# A nanobody against a putative quinol monooxygenase

The target is a putative quinol monooxygenase from Acidocella sp.

Target sequence: MAQSEQIHVFAILIAQPGKEQILRDALLAMIEPTKKEPGCISYMIHQDQKNPAAFYFFEIYKDQAATDFHMGSPYLAALVDEVGPILTAPPVIAQTKLIGGS

Starting nanobody, numbered sequentially along the chain: QVQLQESGGGLVQPGGSLRLSCAASGSISGINFVGWYRQVPGKERELVATISSSGNTNFADSARGRFTISRGNAKNTVYLQMNNLKPEDTAVYYCWSFDVRRFSGTTWGQGTQVTVSS

In silico complex, binder last:
Amino acid sequence: MAQSEQIHVFAILIAQPGKEQILRDALLAMIEPTKKEPGCISYMIHQDQKNPAAFYFFEIYKDQAATDFHMGSPYLAALVDEVGPILTAPPVIAQTKLIGGS
Amino acid sequence: QVQLQESGGGLVQPGGSLRLSCAASGSISGINFVGWYRQVPGKERELVATISSSGNTNFADSARGRFTISRGNAKNTVYLQMNNLKPEDTAVYYCWSFDVRRFSGTTWGQGTQVTVSS
């Protein structure tokens, strides 16, 4: 699998006040089913140190087909349905290609 | 990708009501959630209300108890019923949708003006 085919996904979700723990728990529940996907290379969830309501994803999929598999999964659809109403803003999602680094 | 068109804005006296409509150019049944944001000039858009594909709703504190949101599935339309309007509700109201399957995910309407003034 060539790394030039890999898709790096970045996402940002921010909970409404008082919904931080609900969001955190829902997001962490995504790890197990996502890591079982044959094309998921990495699936990392981060919490902002200054704003504990803000959560950041860094995900790596082997190619576009693997990315589409994740984006079309029933468990991702269920997550978005559950947490969408408690976010302060629409989720930010970016599918990217690595263009440089050290 | 659906297009969203708002309607129902206008001028209303304090304490009055308005019903905003958001017509989608296609089916909204598969879209994860749809809703309403509002923007006062010079400020960022702020959440008003959302409704998920399963019918779960959520409201900003400023709207809770005064506004309701619903889906007209057969008409691919989302409604925001706004009651007991106050001058601070004056804003441009935007319909929006989020579909996790789309590359960008988010779609916005063009906005409709609501003005609450005597």

All structures and outcomes here are model predictions, and none was measured in the laboratory.

## The CDR loops along the target's helix

Round 1 tried N32F+F98M. The binder's N32, in CDR1, rested against target V80, while F98, in CDR3, touched target V80, P91 and I93. The pair was predicted to make binding weaker, and the starting sequence remained the working design. The model could not place the variant with confidence. Added bulk at 32 or the loss of the ring at 98 could have been responsible.

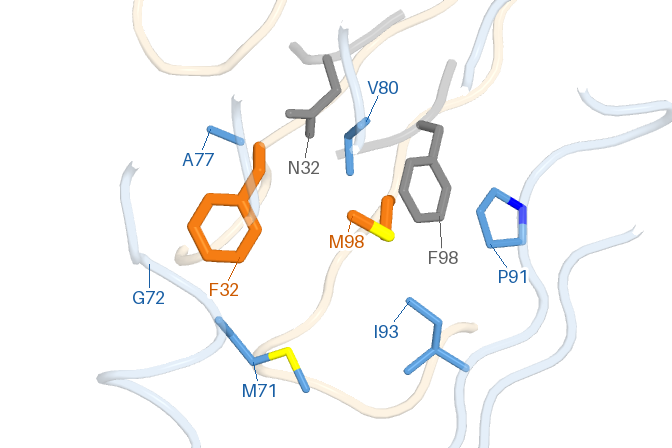
N32F+F98M near target M71, G72, A77, V80, P91 and I93, with old side chains in gray, new ones in orange and target residues in blue. Only one of the repeated predictions is pictured each time, with dashes for its possible hydrogen bonds; the description keeps to bonds found in a majority of the models.

Round 2 tried S52T+F103P. S52, in CDR2, hydrogen-bonded to target D81, and F103, in CDR3, lay against target Q95. With both introduced, the model showed tighter binding, and this became the working design. T52 kept the hydrogen bond and P103 still met Q95. Threonine adds a methyl group while retaining the hydroxyl, and proline stiffens a loop, so either might have helped.

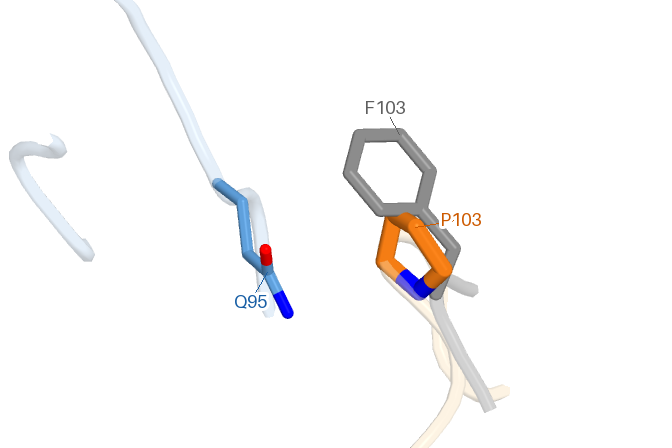
F103P beside target Q95.

Round 3 tried T52L, replacing the threonine that bonded to target D81. Per the model, this probably impaired recognition severely, and T52 stayed. No reliable pose emerged. Leucine is larger and cannot donate a side-chain hydrogen bond, which likely made it a poor neighbor for the carboxylate.

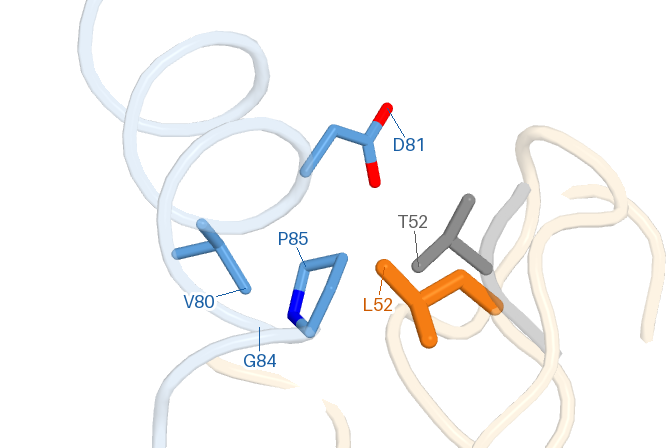
T52L near target V80, D81, G84 and P85.

Round 4 tried N32F alone, at the asparagine touching target V80. The predicted verdict was a loss, and N32 stayed. Again the pose was uncertain, so this swap could unsettle the model without F98M. Although V80 is hydrophobic, there may have been too little room beside it for a ring.

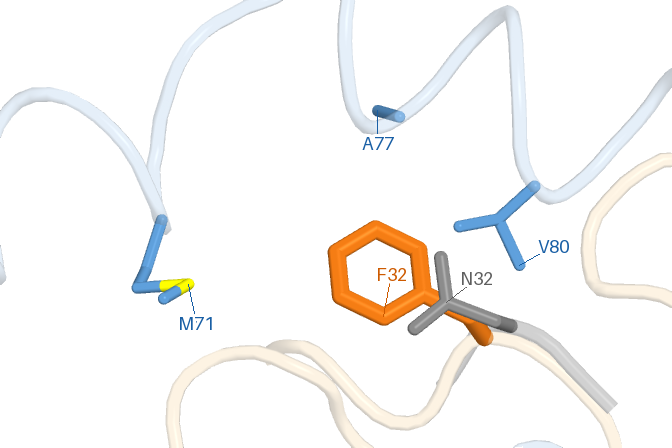
N32F near target M71, A77 and V80.

Round 5 tried W96L+F98Y in CDR3. W96 sat against target P90, and F98 against target P91 and I93. The pair left predicted binding about as it was and was not adopted. L96 still reached P90, Y98 met V80 and P91, and binder F33 picked up P90. This patch seemed to accept other hydrophobic or aromatic side chains.

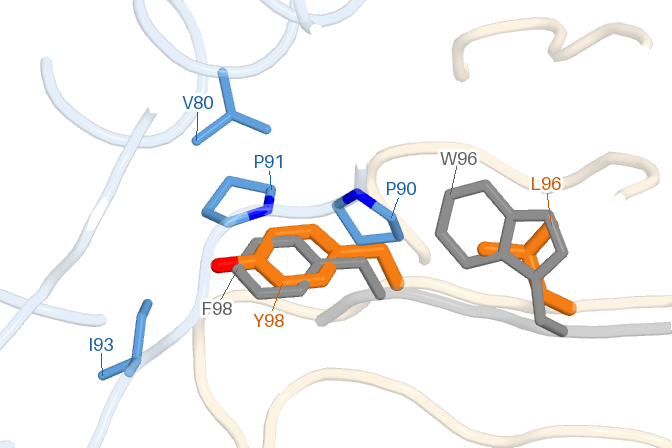
W96L+F98Y near target V80, P90, P91 and I93.

Round 6 tried F33N+R102K. F33, in CDR1, covered target V80, G84 and P91, whereas R102, in CDR3, only grazed target Q95. The swaps made predicted binding weaker and were dropped. N33 merely brushed V80, D81 and G84, and K102 stayed as peripheral as the arginine. Lost nonpolar packing at 33 was the likelier cause, though neither swap was tried alone.

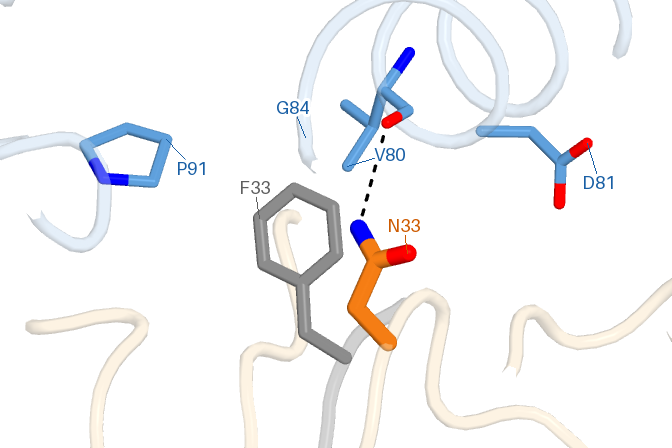
F33N near target V80, D81, G84 and P91.

Round 7 tried S54Y in CDR2, where the serine bonded to target D81 through both backbone and side chain. With tyrosine introduced, the model showed looser binding, so S54 stayed. Y54 leaned against D81, as did binder T52, but both hydrogen bonds from position 54 were gone. Packing was apparently a poor substitute for them at a charged group.

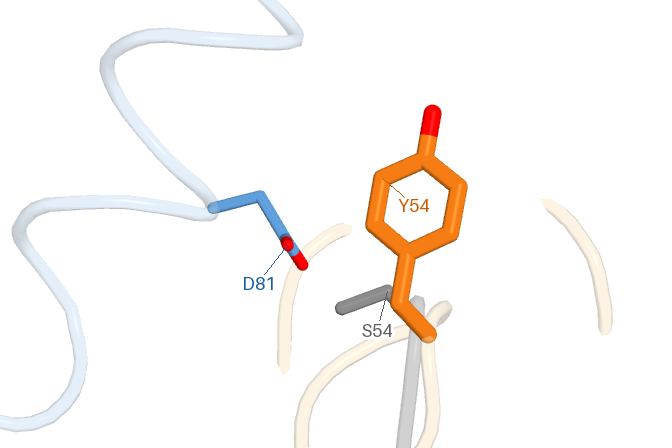
S54Y beside target D81.

## CDR3 and the target's strand

Round 8 tried S104R, at a serine that only skimmed target I93. Per the model, recognition probably remained intact, and the working design was unchanged. R104 made equally little contact, suggesting that the new charge found no partner.

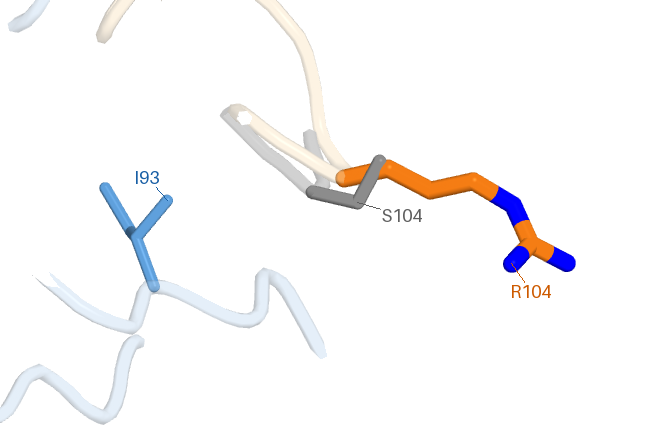
S104R beside target I93.

Round 9 tried F33G+P103F. F33 lay over target V80, G84 and P91, and P103 against target Q95. The predicted verdict was neutral, and the pair was not kept. The nanobody, however, took a different pose: G33 just grazed G72, and F103 settled on G84, A89 and P90. The ring at 103 may have compensated for the one removed, so this did not show that position 33 was dispensable in the original pose.

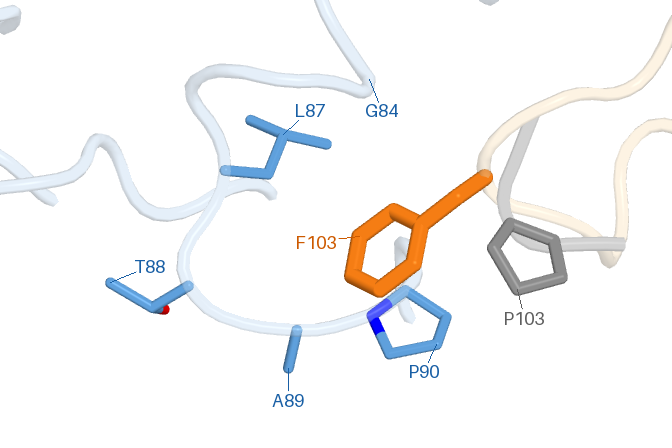
P103F near target G84, L87, T88, A89 and P90, with the old binder laid onto the new pose.

Round 10 tried S104T, again at the serine on the fringe of target I93. It left predicted binding essentially as it was, and S104 stayed. T104 also made only glancing contact. With serine, arginine and threonine faring alike, this side chain probably contributed little.

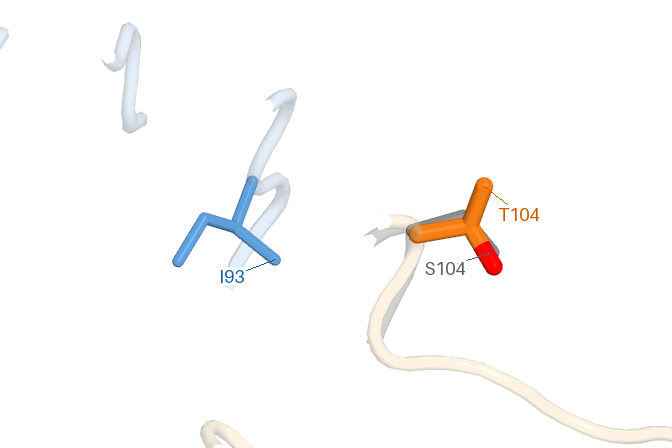
S104T beside target I93.

## CDR2 and its neighbors around target D81

Round 11 tried S54H+V100L. S54 hydrogen-bonded to target D81, and V100, in CDR3, touched target L76. Together the swaps made predicted binding weaker and were set aside. L100 reached both L76 and V80, but H54 lost the hydrogen bonds and hardly met D81. That echoed S54Y and pointed to position 54, although a cost from V100L could not be excluded.

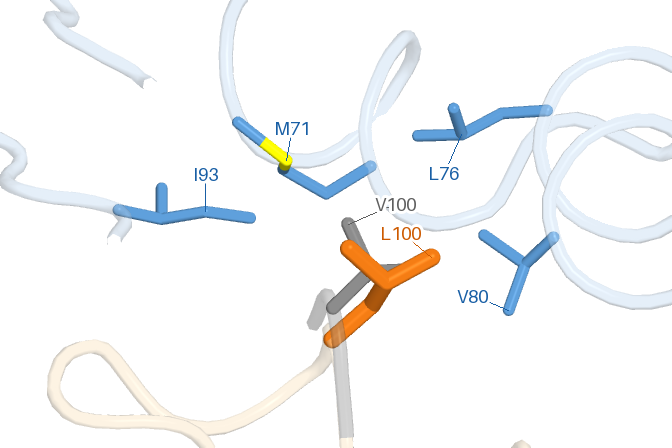
V100L near target M71, L76, V80 and I93.

Round 12 tried T52Y+F98L. T52 bonded to target D81, and F98 rested on target P91 and I93. With both introduced, the model showed much looser binding, and neither was kept. It found no dependable pose. As with T52L, a large residue may have crowded the approach to D81, but losing the ring at 98 could also have mattered.

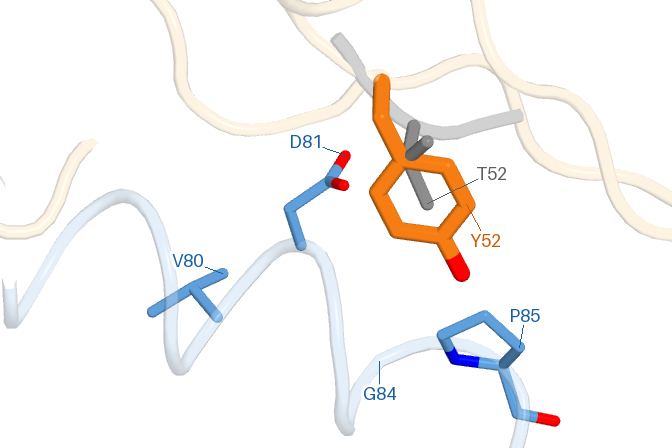
T52Y near target V80, D81, G84 and P85.

Round 13 tried F33L+G105A. F33 contacted target V80, G84 and P91, while G105, in CDR3, lightly brushed target I93. Per the model, the pair probably enhanced recognition greatly, and it entered the working design. L33 held V80 and G84, and A105 had no consistent contact. Elsewhere, binder T52 packed against D81 and F98 gained P90, while P103 left Q95. The smaller leucine may have let its neighbors settle closer, or alanine may have steadied the loop; the two effects were not separated.

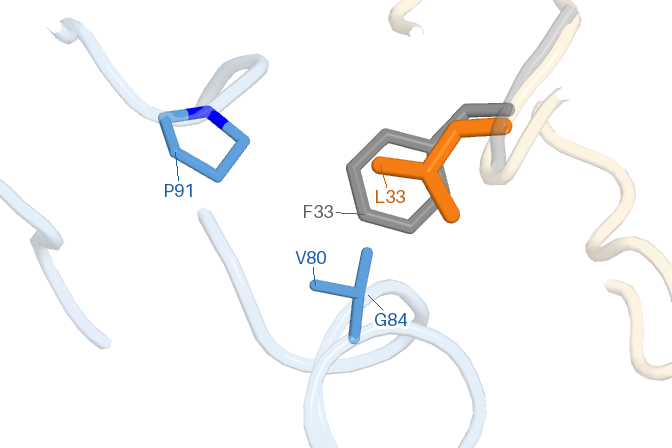
F33L near target V80, G84 and P91.

## The loops around target Q16, P85 and P90

Round 14 tried N58Y in CDR2. N58 lay against target P85 and hydrogen-bonded to its backbone. The predicted verdict was a gain, and Y58 joined the working design. Tyrosine gave up that bond but packed against both P85 and Q16 and hydrogen-bonded to Q16. Binder L47, in the framework, also met T88, and the backbone of binder S53 bonded to D81. The ring likely suited proline's nonpolar face while reaching a new polar partner.

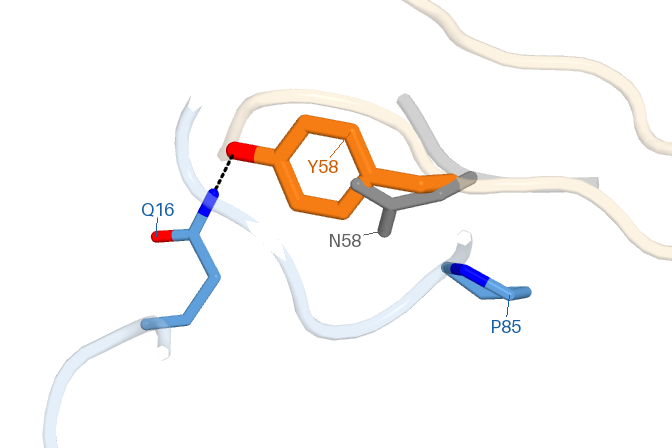
N58Y beside target Q16 and P85.

Round 15 tried Y58E, replacing the tyrosine that spanned target Q16 and P85. This weakened predicted binding, and Y58 stayed. E58 still touched P85, but the Q16 contacts vanished, as did the one between binder L47 and target T88. A flexible, charged side chain seemed unable to replace the ring's reach and flat surface.

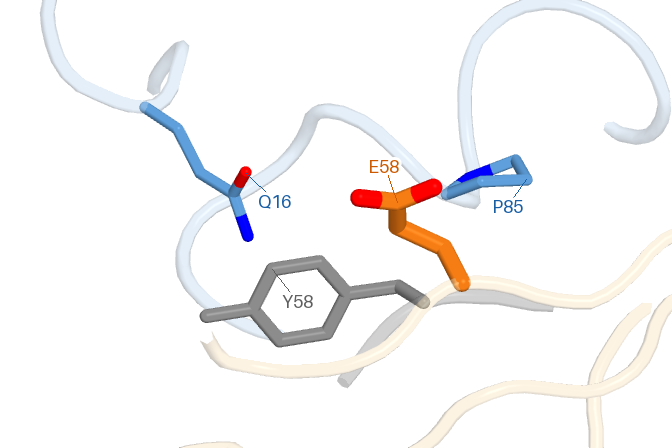
Y58E beside target Q16 and P85.

Round 16 tried T50S in CDR2, at a threonine in only faint contact with target G84. The swap made predicted binding much weaker and was dropped. S50 grazed G84 just as lightly, so its own contacts did not explain the result. Binder S53 lost its bonds to D81 and T106 left P90, although N56 gained a bond to D81 and V100 and P103 found new packing. Threonine's methyl group may have helped hold the surrounding side chains in place.

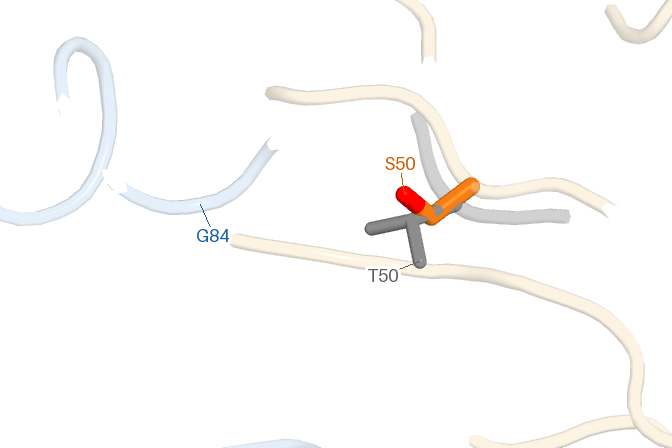
T50S beside target G84.

Round 17 tried A105P, at an alanine that at most brushed target I93. With proline introduced, the model showed steady binding, and A105 stayed. P105 was just as marginal, and further stiffening here apparently offered nothing.

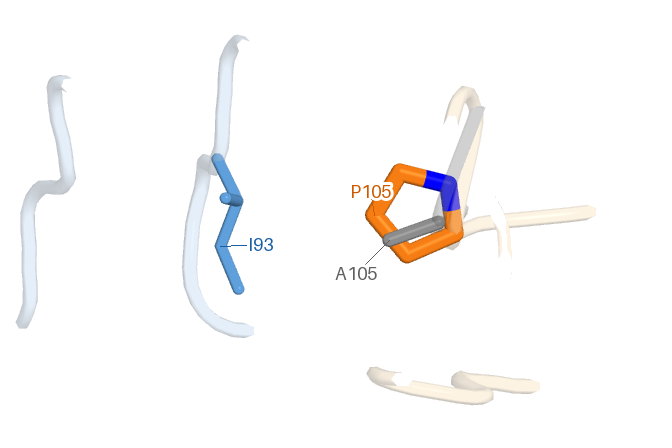
A105P beside target I93.

Round 18 tried N56A+Y58K in CDR2. N56 skimmed target D81 and P85, while Y58 engaged target Q16 and P85. Per the model, the pair probably impaired recognition severely, and it was not kept. A56 had no lasting contact, and K58 retained only P85. Binder T52 and the S53 backbone lost their bonds to D81 and L47 left T88, while T106 and W108 gained contacts at P91 and P90. Removing tyrosine likely cost something, as in round 15, and N56 may have supported the loop.

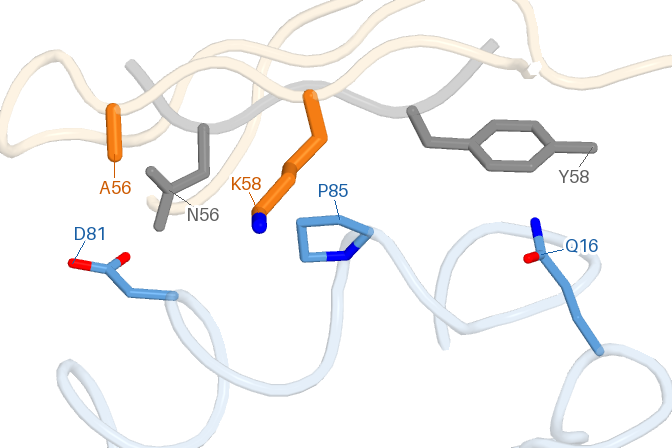
N56A+Y58K near target Q16, D81 and P85.

Round 19 tried Y58S+F98W. Y58 held target Q16 and P85, and F98 touched target V80, P90, P91 and I93. The predicted verdict was a large loss, and the working design stood. S58 bonded to the P85 backbone but missed Q16, and W98 traded P90 for L87. Despite new contacts from binder Y37, A105 and T106, L33 lost V80, L47 lost T88 and the S53 backbone lost D81. Both the missing tyrosine and the bulkier tryptophan may have shifted the fit.

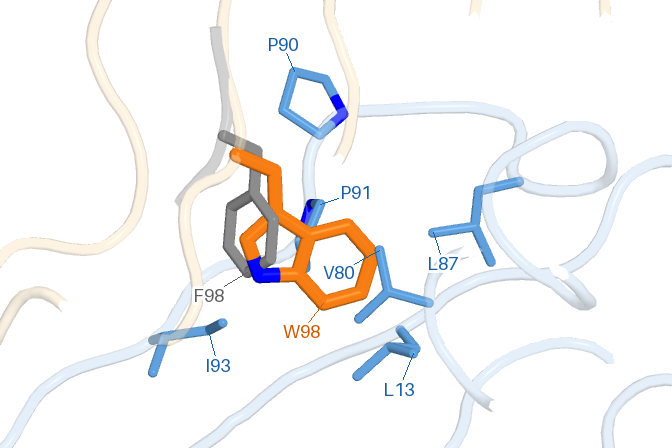
F98W near target L13, V80, L87, P90, P91 and I93.

## What the target wants from a binder

The best design came from round 14 and carried F33L+S52T+N58Y+F103P+G105A. It was predicted to bind far better than the start, with a confidently modelled interface.

Final sequence: QVQLQESGGGLVQPGGSLRLSCAASGSISGINLVGWYRQVPGKERELVATITSSGNTYFADSARGRFTISRGNAKNTVYLQMNNLKPEDTAVYYCWSFDVRRPSATTWGQGTQVTVSS

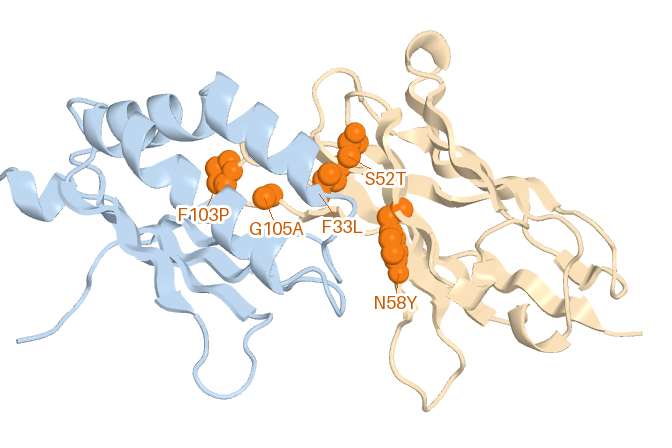
The whole final complex, with the target in pale blue, the binder in pale orange and side chains that differ from the start as orange spheres.

The predictions favor small hydrogen-bond donors around target D81, supplied by binder T52, S53 and S54. Every variant with a bulky residue at 52 or 54 fared worse. Nearby, they favor tyrosine at binder position 58, which bridged target Q16 and P85 as glutamate, lysine and serine did not.

They also favor nonpolar cover for target V80, G84, P90, P91 and I93, provided chiefly by binder L33, W96 and F98. Framework Y37 and L47 extended that surface at target P90 and T88, and V100 covered target L76. Leucine at 33 and proline at 103 each arrived with a partner swap, so their separate worth is uncertain.

The changes to avoid, on these predictions, are phenylalanine at binder position 32, bulk beside target D81, removal of Y58 and trimming T50 to serine. Binder positions 104 and 105 tolerated the single swaps tried but gained nothing from them.